Side-chain substitutions in an antibody Fv designed against a bacterial lipoyl-binding domain-containing protein

Target sequence: MVPGNVWKVLVKPGDKVKAGDTLFILEVMKTEVPHAAEADGTVKAVHITEGQEGVDAGALAVEIE

Starting Fv: VH: EVQLVQSGAEVKKPGSSVKVSCKASGYTFKRYVISWVRQAPGQGLEWMGEIIMNSGRTYYAQKFQGRVTITADESTSTAYMELSSLRSEDTAVYYCARLDLDGGAFLDYWGQGTLVTVSS VL: NFMLTQPHSVSESPGKTVTISCTRSSGSIGFNSVQWYQQRPGSAPTTVIYRNDERASGVPDRFSGSIDSSSNSASLTISGLKTEDEADYYCQSKKIRSQFMVFGGGTKLTVL

This is the structural model for those sequences.
């Protein structure tokens, strides 16, 4: 797993999302990688900010309930 | 279908301001990012700035910092770009464009462009 | 800040292959993805290539993109040139850890 820098954060707490909705985009070596909701739900928390460095792609960046 | 429809051409005097609109349809406006890119006659594309719709956060190219303001009205699905203290060098076609969320780094749909002419 | 430098113009005959270069002035070309846009006269740009080498929907496979770390450049290659390929082509990337997009100066492709 390659750490990435947070390029875009597209959701905030309280947002309703569906599976496949992009939540944030990481800047990884050679590309920009979108990360989507795995299931429908409501955003409980966002633990990343745009410009943040070294975020693990598998880390708990956005909590869905 | 995704569409971005911009306001019509404008003729402006030096020192004035222009506000170009970009009305979006066919997608969930609040979920996306809108960029503004301009093109002077016979010249290339120049990124001006963007707005992240959900948060309202804006980022501006340093060249335009202090003169450009990008805003949006979610209720009308419309983004705006206002450029102040106009000079003849600001004569250009101004485009709005949507950032693709699946590819992450490219502008997938573009408005038709708005010609702004700055002349005395 | 960095620049993306493209040749001002290139020309080639129908059926032949052309390559348009895009050289990054500082920082590695490989840190961020490179996109390519086609702009026909009087029209807005459209995406041809994204993520260095992926074709946008509807783009023929005779369009391809590549990265060369040794020359710090990206390339758009168009094989089997057709007269409809005559357009301006722009590369685009961004600075690492930045929101700023950077466009190349553009290349006018003429199909003779």
């Amino acid at each position: 797993m390659v750490p990435g820098n947070v390029w875009k954060v597209l959701v905030k707490p309280g947002d309703k999302v569906k599976a496949g909705d992009t939540l944030f985009i990481l800047e990884v070596m050679k590309t920009e990688v979108p990360h989507a909701a795995e299931a429908d739900g409501t955003v409980k928390a966002v633990h990343i900010t745009e410009g943040q460095e070294g975020v693990d792609a598998g880390a708990l960046a956005v909590e869905i309930e | 279908e995704v569409q971005l429809v911009q306001s019509g051409a404008e003729v402006k005097k030096p020192g004035s301001s222009v506000k170009v609109s970009c009305k979006a349809s066919g997608y969930t406006f609040k979920r996306y990012v809108i960029s503004w890119v301009r093109q002077a006659p016979g010249q290339g594309l120049e990124w001006m700035g963007e707005i992240i719709m959900n948060s309202g956060r804006t980022y501006y190219a340093q060249k335009f910092q202090g003169r450009v303001t990008i805003t949006a009205d979610e209720s009308t699905s419309t983004a705006y770009m206002e450029l102040s203290s106009l000079r003849s060098e600001d004569t250009a076609v101004y485009y709005c464009a949507r950032l693709d969320l699946d590819g992450g780094a490219f502008l997938d749909y573009w408005g038709q462009g708005t010609l702004v002419t700055v002349s005395s | 800040n960095f620049m993306l430098t493209q040749p001002h113009s290139v020309s080639e005959s129908p059926g032949k292959t052309v390559t348009i270069s895009c050289t990054r002035s500082s920082g590695s070309i490989g840190f961020n993805s490179v996109q390519w846009y086609q702009q026909r006269p009087g029209s807005a740009p459209t995406t041809v290539i994204y993520r260095n080498d992926e074709r946008a929907s509807g783009v023929p496979d005779r369009f391809s993109g590549s990265i060369d770390s040794s020359s710090n450049s990206a390339s758009l290659t168009i094989s089997g040139l057709k007269t409809e390929d005559e357009a301006d082509y722009y590369c685009q990337s961004k600075k690492i850890r930045s929101q700023f997009m950077v466009f190349g100066g553009g290349t006018k492709l003429t199909v003779l």

The site on the lipoyl-binding domain-containing protein comprised strands and adjoining loops, where target W7, L10 and V11 lay among basic residues (K8, K12, K30) and acidic ones (D15, E27, E32, E50, E53). The heavy chain initially faced mainly target K8, L10, K12 and E50, and the light chain target W7, E27, K30 and E32. Numbering is sequential along each chain and follows no antibody scheme. All structures and binding outcomes described here were predicted computationally, not measured.

1. Heavy I52H with light R97N was flagged as a possible affinity loss against the starting design. Heavy I52 (CDR-H2) had rested against target K8, while light R97 (CDR-L3) had touched target N5, hydrogen-bonded through its backbone to E27 and formed a salt bridge with E53. The variant could not be placed reliably. Losing the charge pair may have mattered, but neither substitution was tested alone.

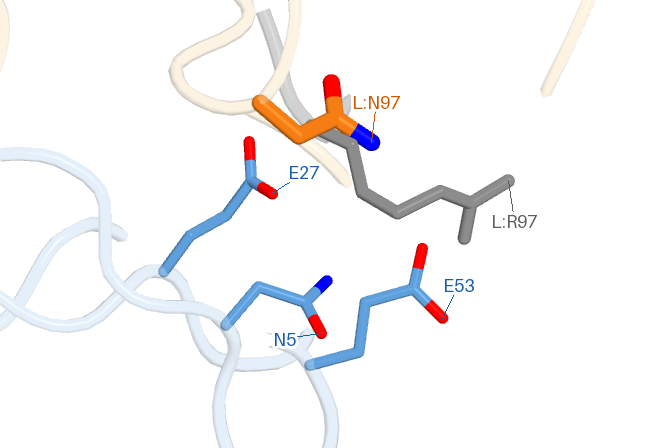
Light R97N beside target N5, E27 and E53, with the old side chain gray, the new one orange and target residues blue. Dashes in these pictures mark polar contacts in a single prediction; the description keeps to bonds found in a majority of the models.

2. With heavy S55T and light G30E, predicted binding improved, and this variant became the current lead. Heavy S55 (CDR-H2) had lacked a stable contact, whereas threonine, with its extra methyl group, met target V11. In CDR-L1, a backbone hydrogen bond to target K30 gave way to packing between the new glutamate and that oppositely charged lysine. Heavy K30 also ceased to lie near the like charge of target K12. Either substitution could have supplied the gain.

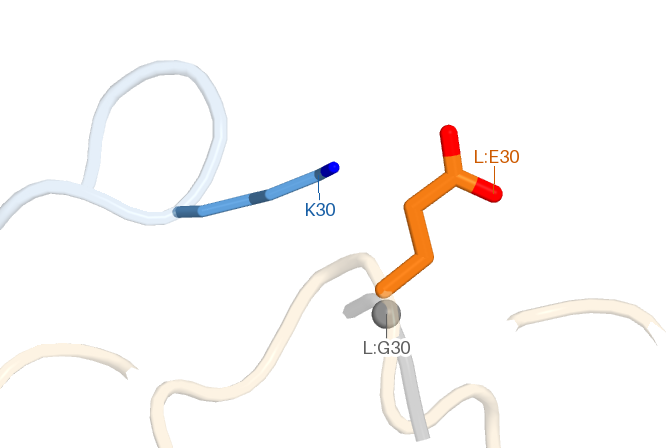
Light G30E beside target K30.

3. Light E30R was predicted to make the Fv a much looser binder than the current lead. The glutamate had lain against target K30, and with arginine no dependable binding arrangement emerged. Repulsion between neighbouring positive charges was a plausible cause, and light E30 was retained.

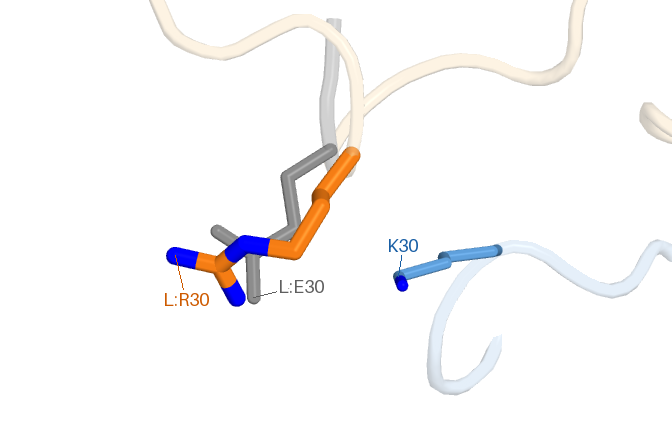
Light E30R beside target K30.

4. Heavy V33E was flagged for a large predicted loss of affinity. This CDR-H1 valine had packed against target K8, and the variant's position on the target was uncertain. Although glutamate can pair with lysine, heavy E50 had already supplied that partner in the starting design, so another acid may have crowded negative charge into the site while removing a nonpolar contact.

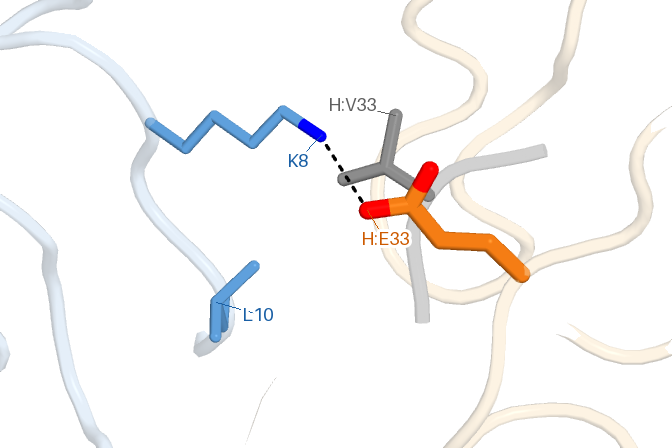
Heavy V33E with target K8 and L10.

5. With heavy R57T, modelled binding deteriorated relative to the current lead. The CDR-H2 arginine had hydrogen-bonded to the target V9 backbone and lain along target E50 in a salt bridge, whereas threonine only grazed E50. Heavy I52 and light Q99 also lost touch with that glutamate. Light R97 gained contacts, but these apparently could not replace arginine's reach and charge in the heavy chain.

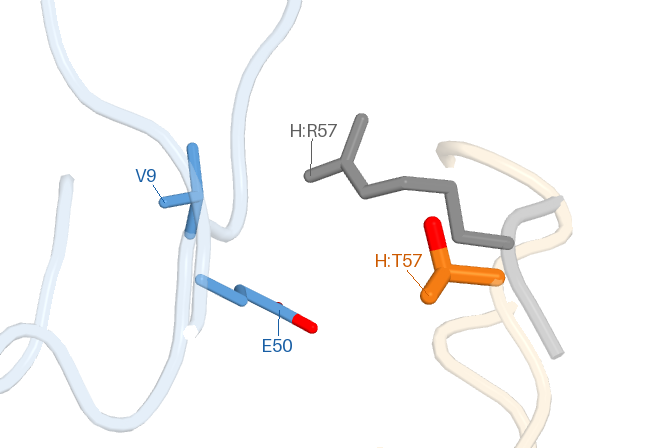
Heavy R57T with target V9 and E50.

6. Heavy R57W with light E30Q was expected to give a far looser binder. No trustworthy complex was obtained. Tryptophan could not reproduce the salt bridge to target E50, and glutamine removed the negative charge beside target K30. Both changes plausibly weakened charge complementarity, although their shares could not be separated.

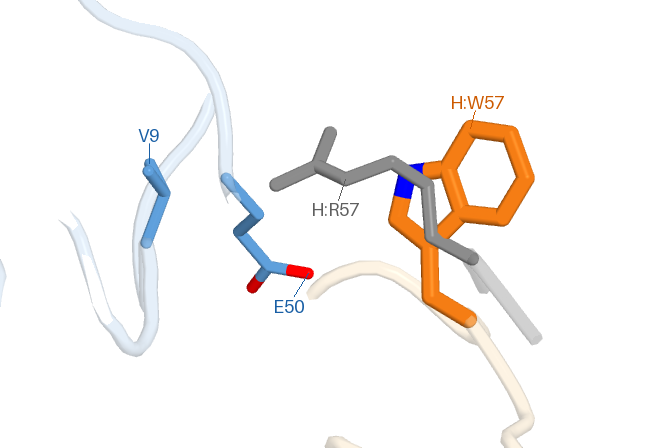
Heavy R57W with target V9 and E50.

7. Heavy I52D was flagged for a steep fall in computed affinity. In the current lead, this isoleucine had nestled among target K8, L10 and E50; the variant had no well-defined placement. A carboxylate there would probably have been costly to bury beside the leucine and repelled by the glutamate.

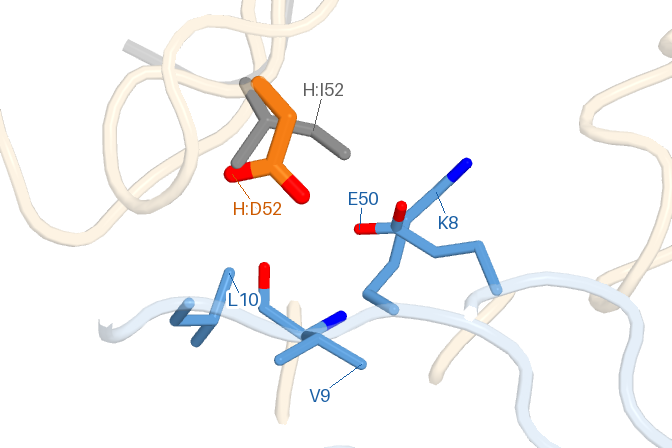
Heavy I52D among target K8, V9, L10 and E50.

8. With heavy N54E and heavy T55F, predicted binding deteriorated sharply. Heavy N54 (CDR-H2) had hydrogen-bonded to target K12, D15 and the L10 backbone, while heavy T55 had touched target V11. The new contacts could not be established. Glutamate lacks asparagine's donor group and might have repelled target D15, and phenylalanine might have been too bulky, but the trial isolated neither effect.

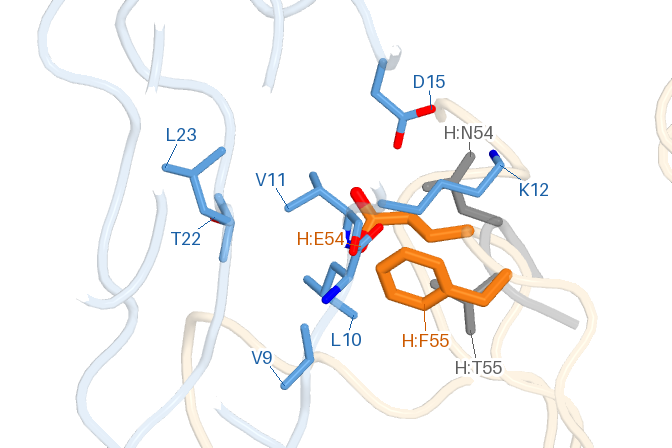
Heavy N54E and T55F near target L10, V11, K12 and D15.

9. Heavy T55Y was predicted to make the Fv a looser binder. Tyrosine leaned on target K12 instead of V11, while heavy I52 lost contact with target E50 and heavy R57 lost its hydrogen bond to the target V9 backbone. The large ring seemed to disturb CDR-H2, and the compact threonine was kept.

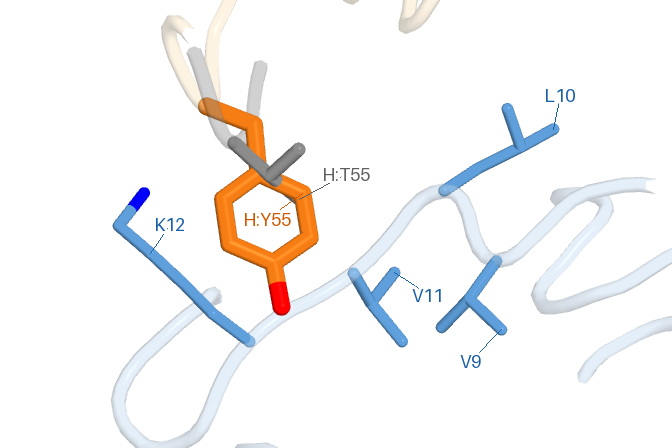
Heavy T55Y with target V9, L10, V11 and K12.

10. Heavy G103T was flagged for a predicted affinity gain and entered the current lead. The CDR-H3 glycine had only brushed target E32, and threonine made similarly faint contact with target E32 and P34. These contacts did not explain the gain, although replacing glycine may have restrained the loop.

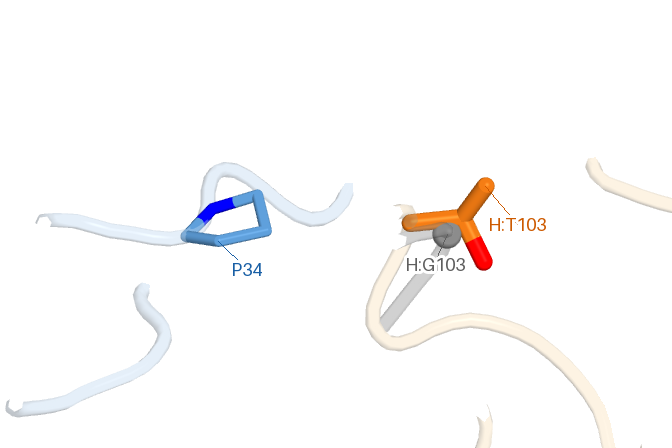
Heavy G103T beside target P34.

11. With heavy I52T, computed binding improved, and the substitution was carried forward. Threonine kept isoleucine's contact with target L10 but not that with E50. Elsewhere, light I96 reached target G51, and heavy L99 ceased to pack against target K8. Unlike aspartate, threonine is neutral and β-branched, so it may have preserved the useful part of isoleucine's shape while better suiting the polar surroundings.

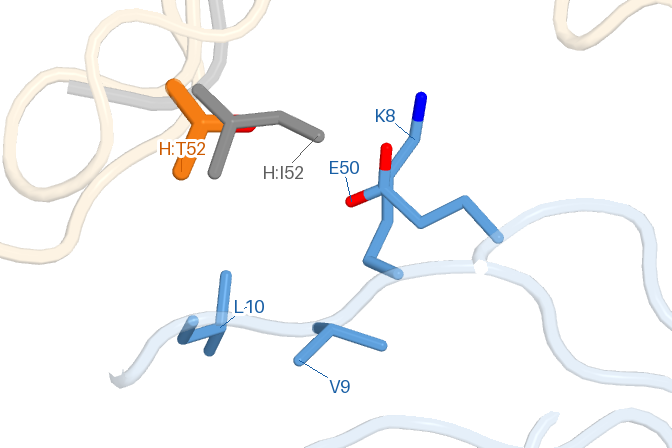
Heavy I52T among target K8, V9, L10 and E50.

12. Light K94Y was expected to loosen binding greatly. In the current lead, this CDR-L3 lysine had lain against target W7 and E32 and formed a salt bridge with the latter. The variant yielded no reliable complex. A rigid, neutral ring presumably could not replace a flexible chain that offered both nonpolar surface and a charged tip.

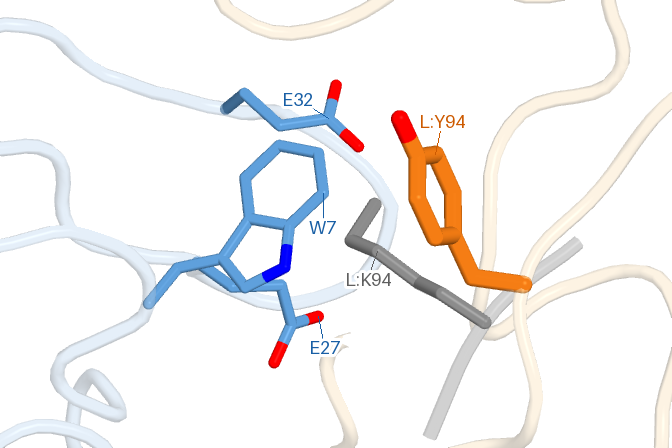
Light K94Y with target W7, E27 and E32.

13. Light I96A was flagged for a large loss of modelled affinity. The CDR-L3 isoleucine had spanned target N5, W7, E27 and G51, whereas alanine scarcely reached E27. Other contacts rearranged, and the backbone hydrogen bond from heavy G104 to target W7 disappeared. The methyl side chain was probably too small to fill this part of the interface.

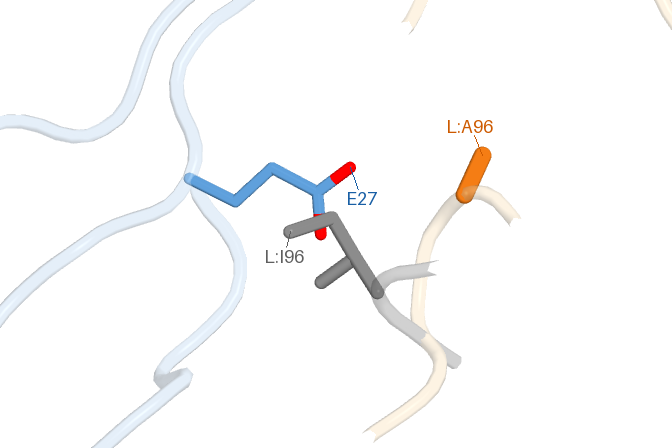
Light I96A beside target E27.

14. With heavy M53I and light N52D, predicted binding improved, and both joined the current lead. Neither methionine nor isoleucine at heavy 53 (CDR-H2) engaged the target consistently. Light N52 (CDR-L2) had also lacked a steady partner, but aspartate formed a salt bridge with target K30, as light E30 now did too. Heavy R31 shifted from target V11 and K16 to D21. Charge pairing around target K30 offered the readiest explanation, although the substitutions were not tested separately.

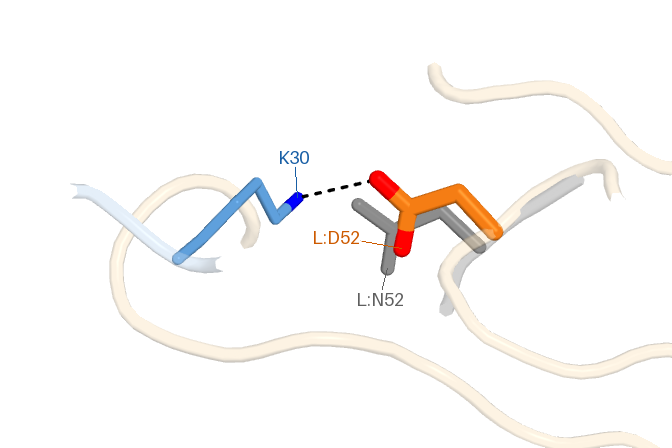
Light N52D beside target K30.

15. Heavy N54T with heavy D102G was predicted to make a much looser binder. Threonine touched target V11 and kept the backbone hydrogen bond to K12, but asparagine's side-chain bonds to target L10, K12 and D15 were gone. Heavy 102 (CDR-H3) merely skimmed target P34 before and after, and light E30 lost its salt bridge. The missing amide was a plausible cause, consistent with trial 8, but both trials included another substitution.

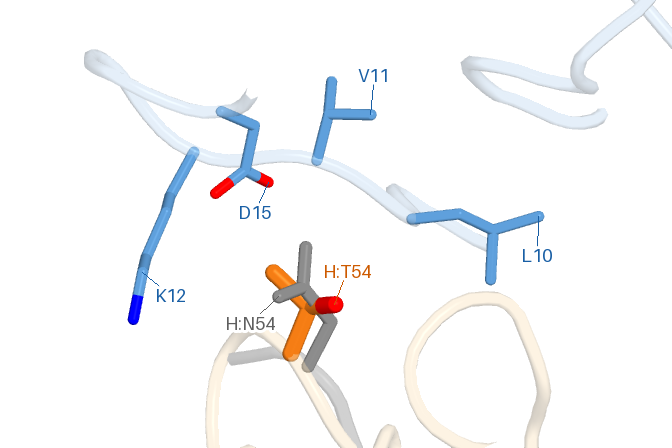
Heavy N54T with target L10, V11, K12 and D15.

16. Heavy L99P was flagged for a large predicted drop in affinity. The CDR-H3 leucine had made only glancing contact with target W7, K8 and I25, and proline made no lasting contact. Hydrogen bonds from heavy G104 to target W7 and from light S33 to target E32 vanished, as did the light E30 salt bridge. Although other contacts formed, these dispersed losses suggested that proline's constrained backbone had reshaped the loop.

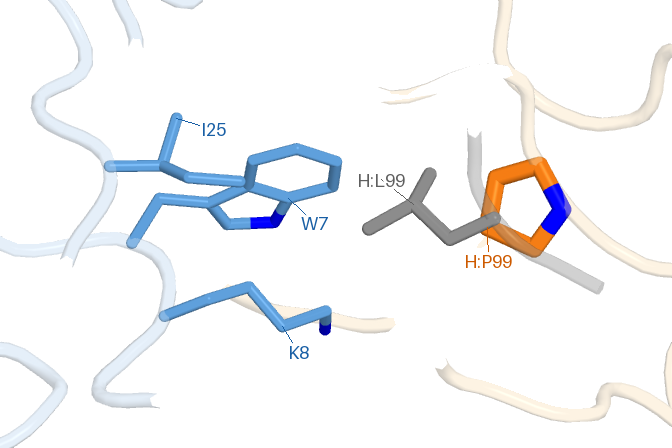
Heavy L99P with target W7, K8 and I25.

The best design was that of trial 14, which carried heavy I52T, M53I, S55T and G103T with light G30E and N52D. It was predicted to bind far better than the starting Fv, and its interface was modelled with confidence.

Final Fv: VH: EVQLVQSGAEVKKPGSSVKVSCKASGYTFKRYVISWVRQAPGQGLEWMGEITINTGRTYYAQKFQGRVTITADESTSTAYMELSSLRSEDTAVYYCARLDLDTGAFLDYWGQGTLVTVSS VL: NFMLTQPHSVSESPGKTVTISCTRSSGSIEFNSVQWYQQRPGSAPTTVIYRDDERASGVPDRFSGSIDSSSNSASLTISGLKTEDEADYYCQSKKIRSQFMVFGGGTKLTVL

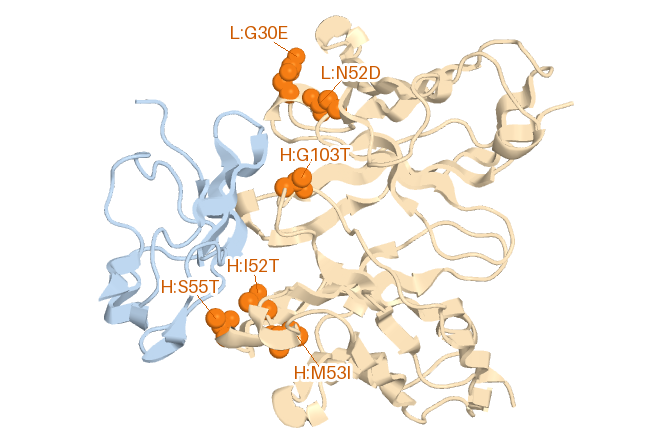
The whole final complex, with the target pale blue, the binder pale orange and side chains that differ from the start as orange spheres.

Overall, the predictions favoured a binder that matched the target's scattered charges. Acids at light 30 and 52 met target K30, lysine at light 94 met target E32, and arginine at heavy 57 met target E50. Light R97 paired with target E53, while the unvaried heavy E50 and R31 paired with target K8 and D21, respectively.

Between these charges, the predictions favoured a substantial hydrophobic side chain at light 96 against target W7, which light K94, Q99 and M101 also contacted. In CDR-H2 they favoured compact, neutral residues: threonines at heavy 52 and 55 against target L10 and V11, and asparagine at heavy 54 for its hydrogen bonds. Support for heavy N54, light D52 and light R97 came only from paired substitutions.

The predictions argued against a positive charge at light 30, acids at heavy 33 or 52, aromatic rings at heavy 55 or light 94, short side chains at heavy 57 or light 96, and proline at heavy 99.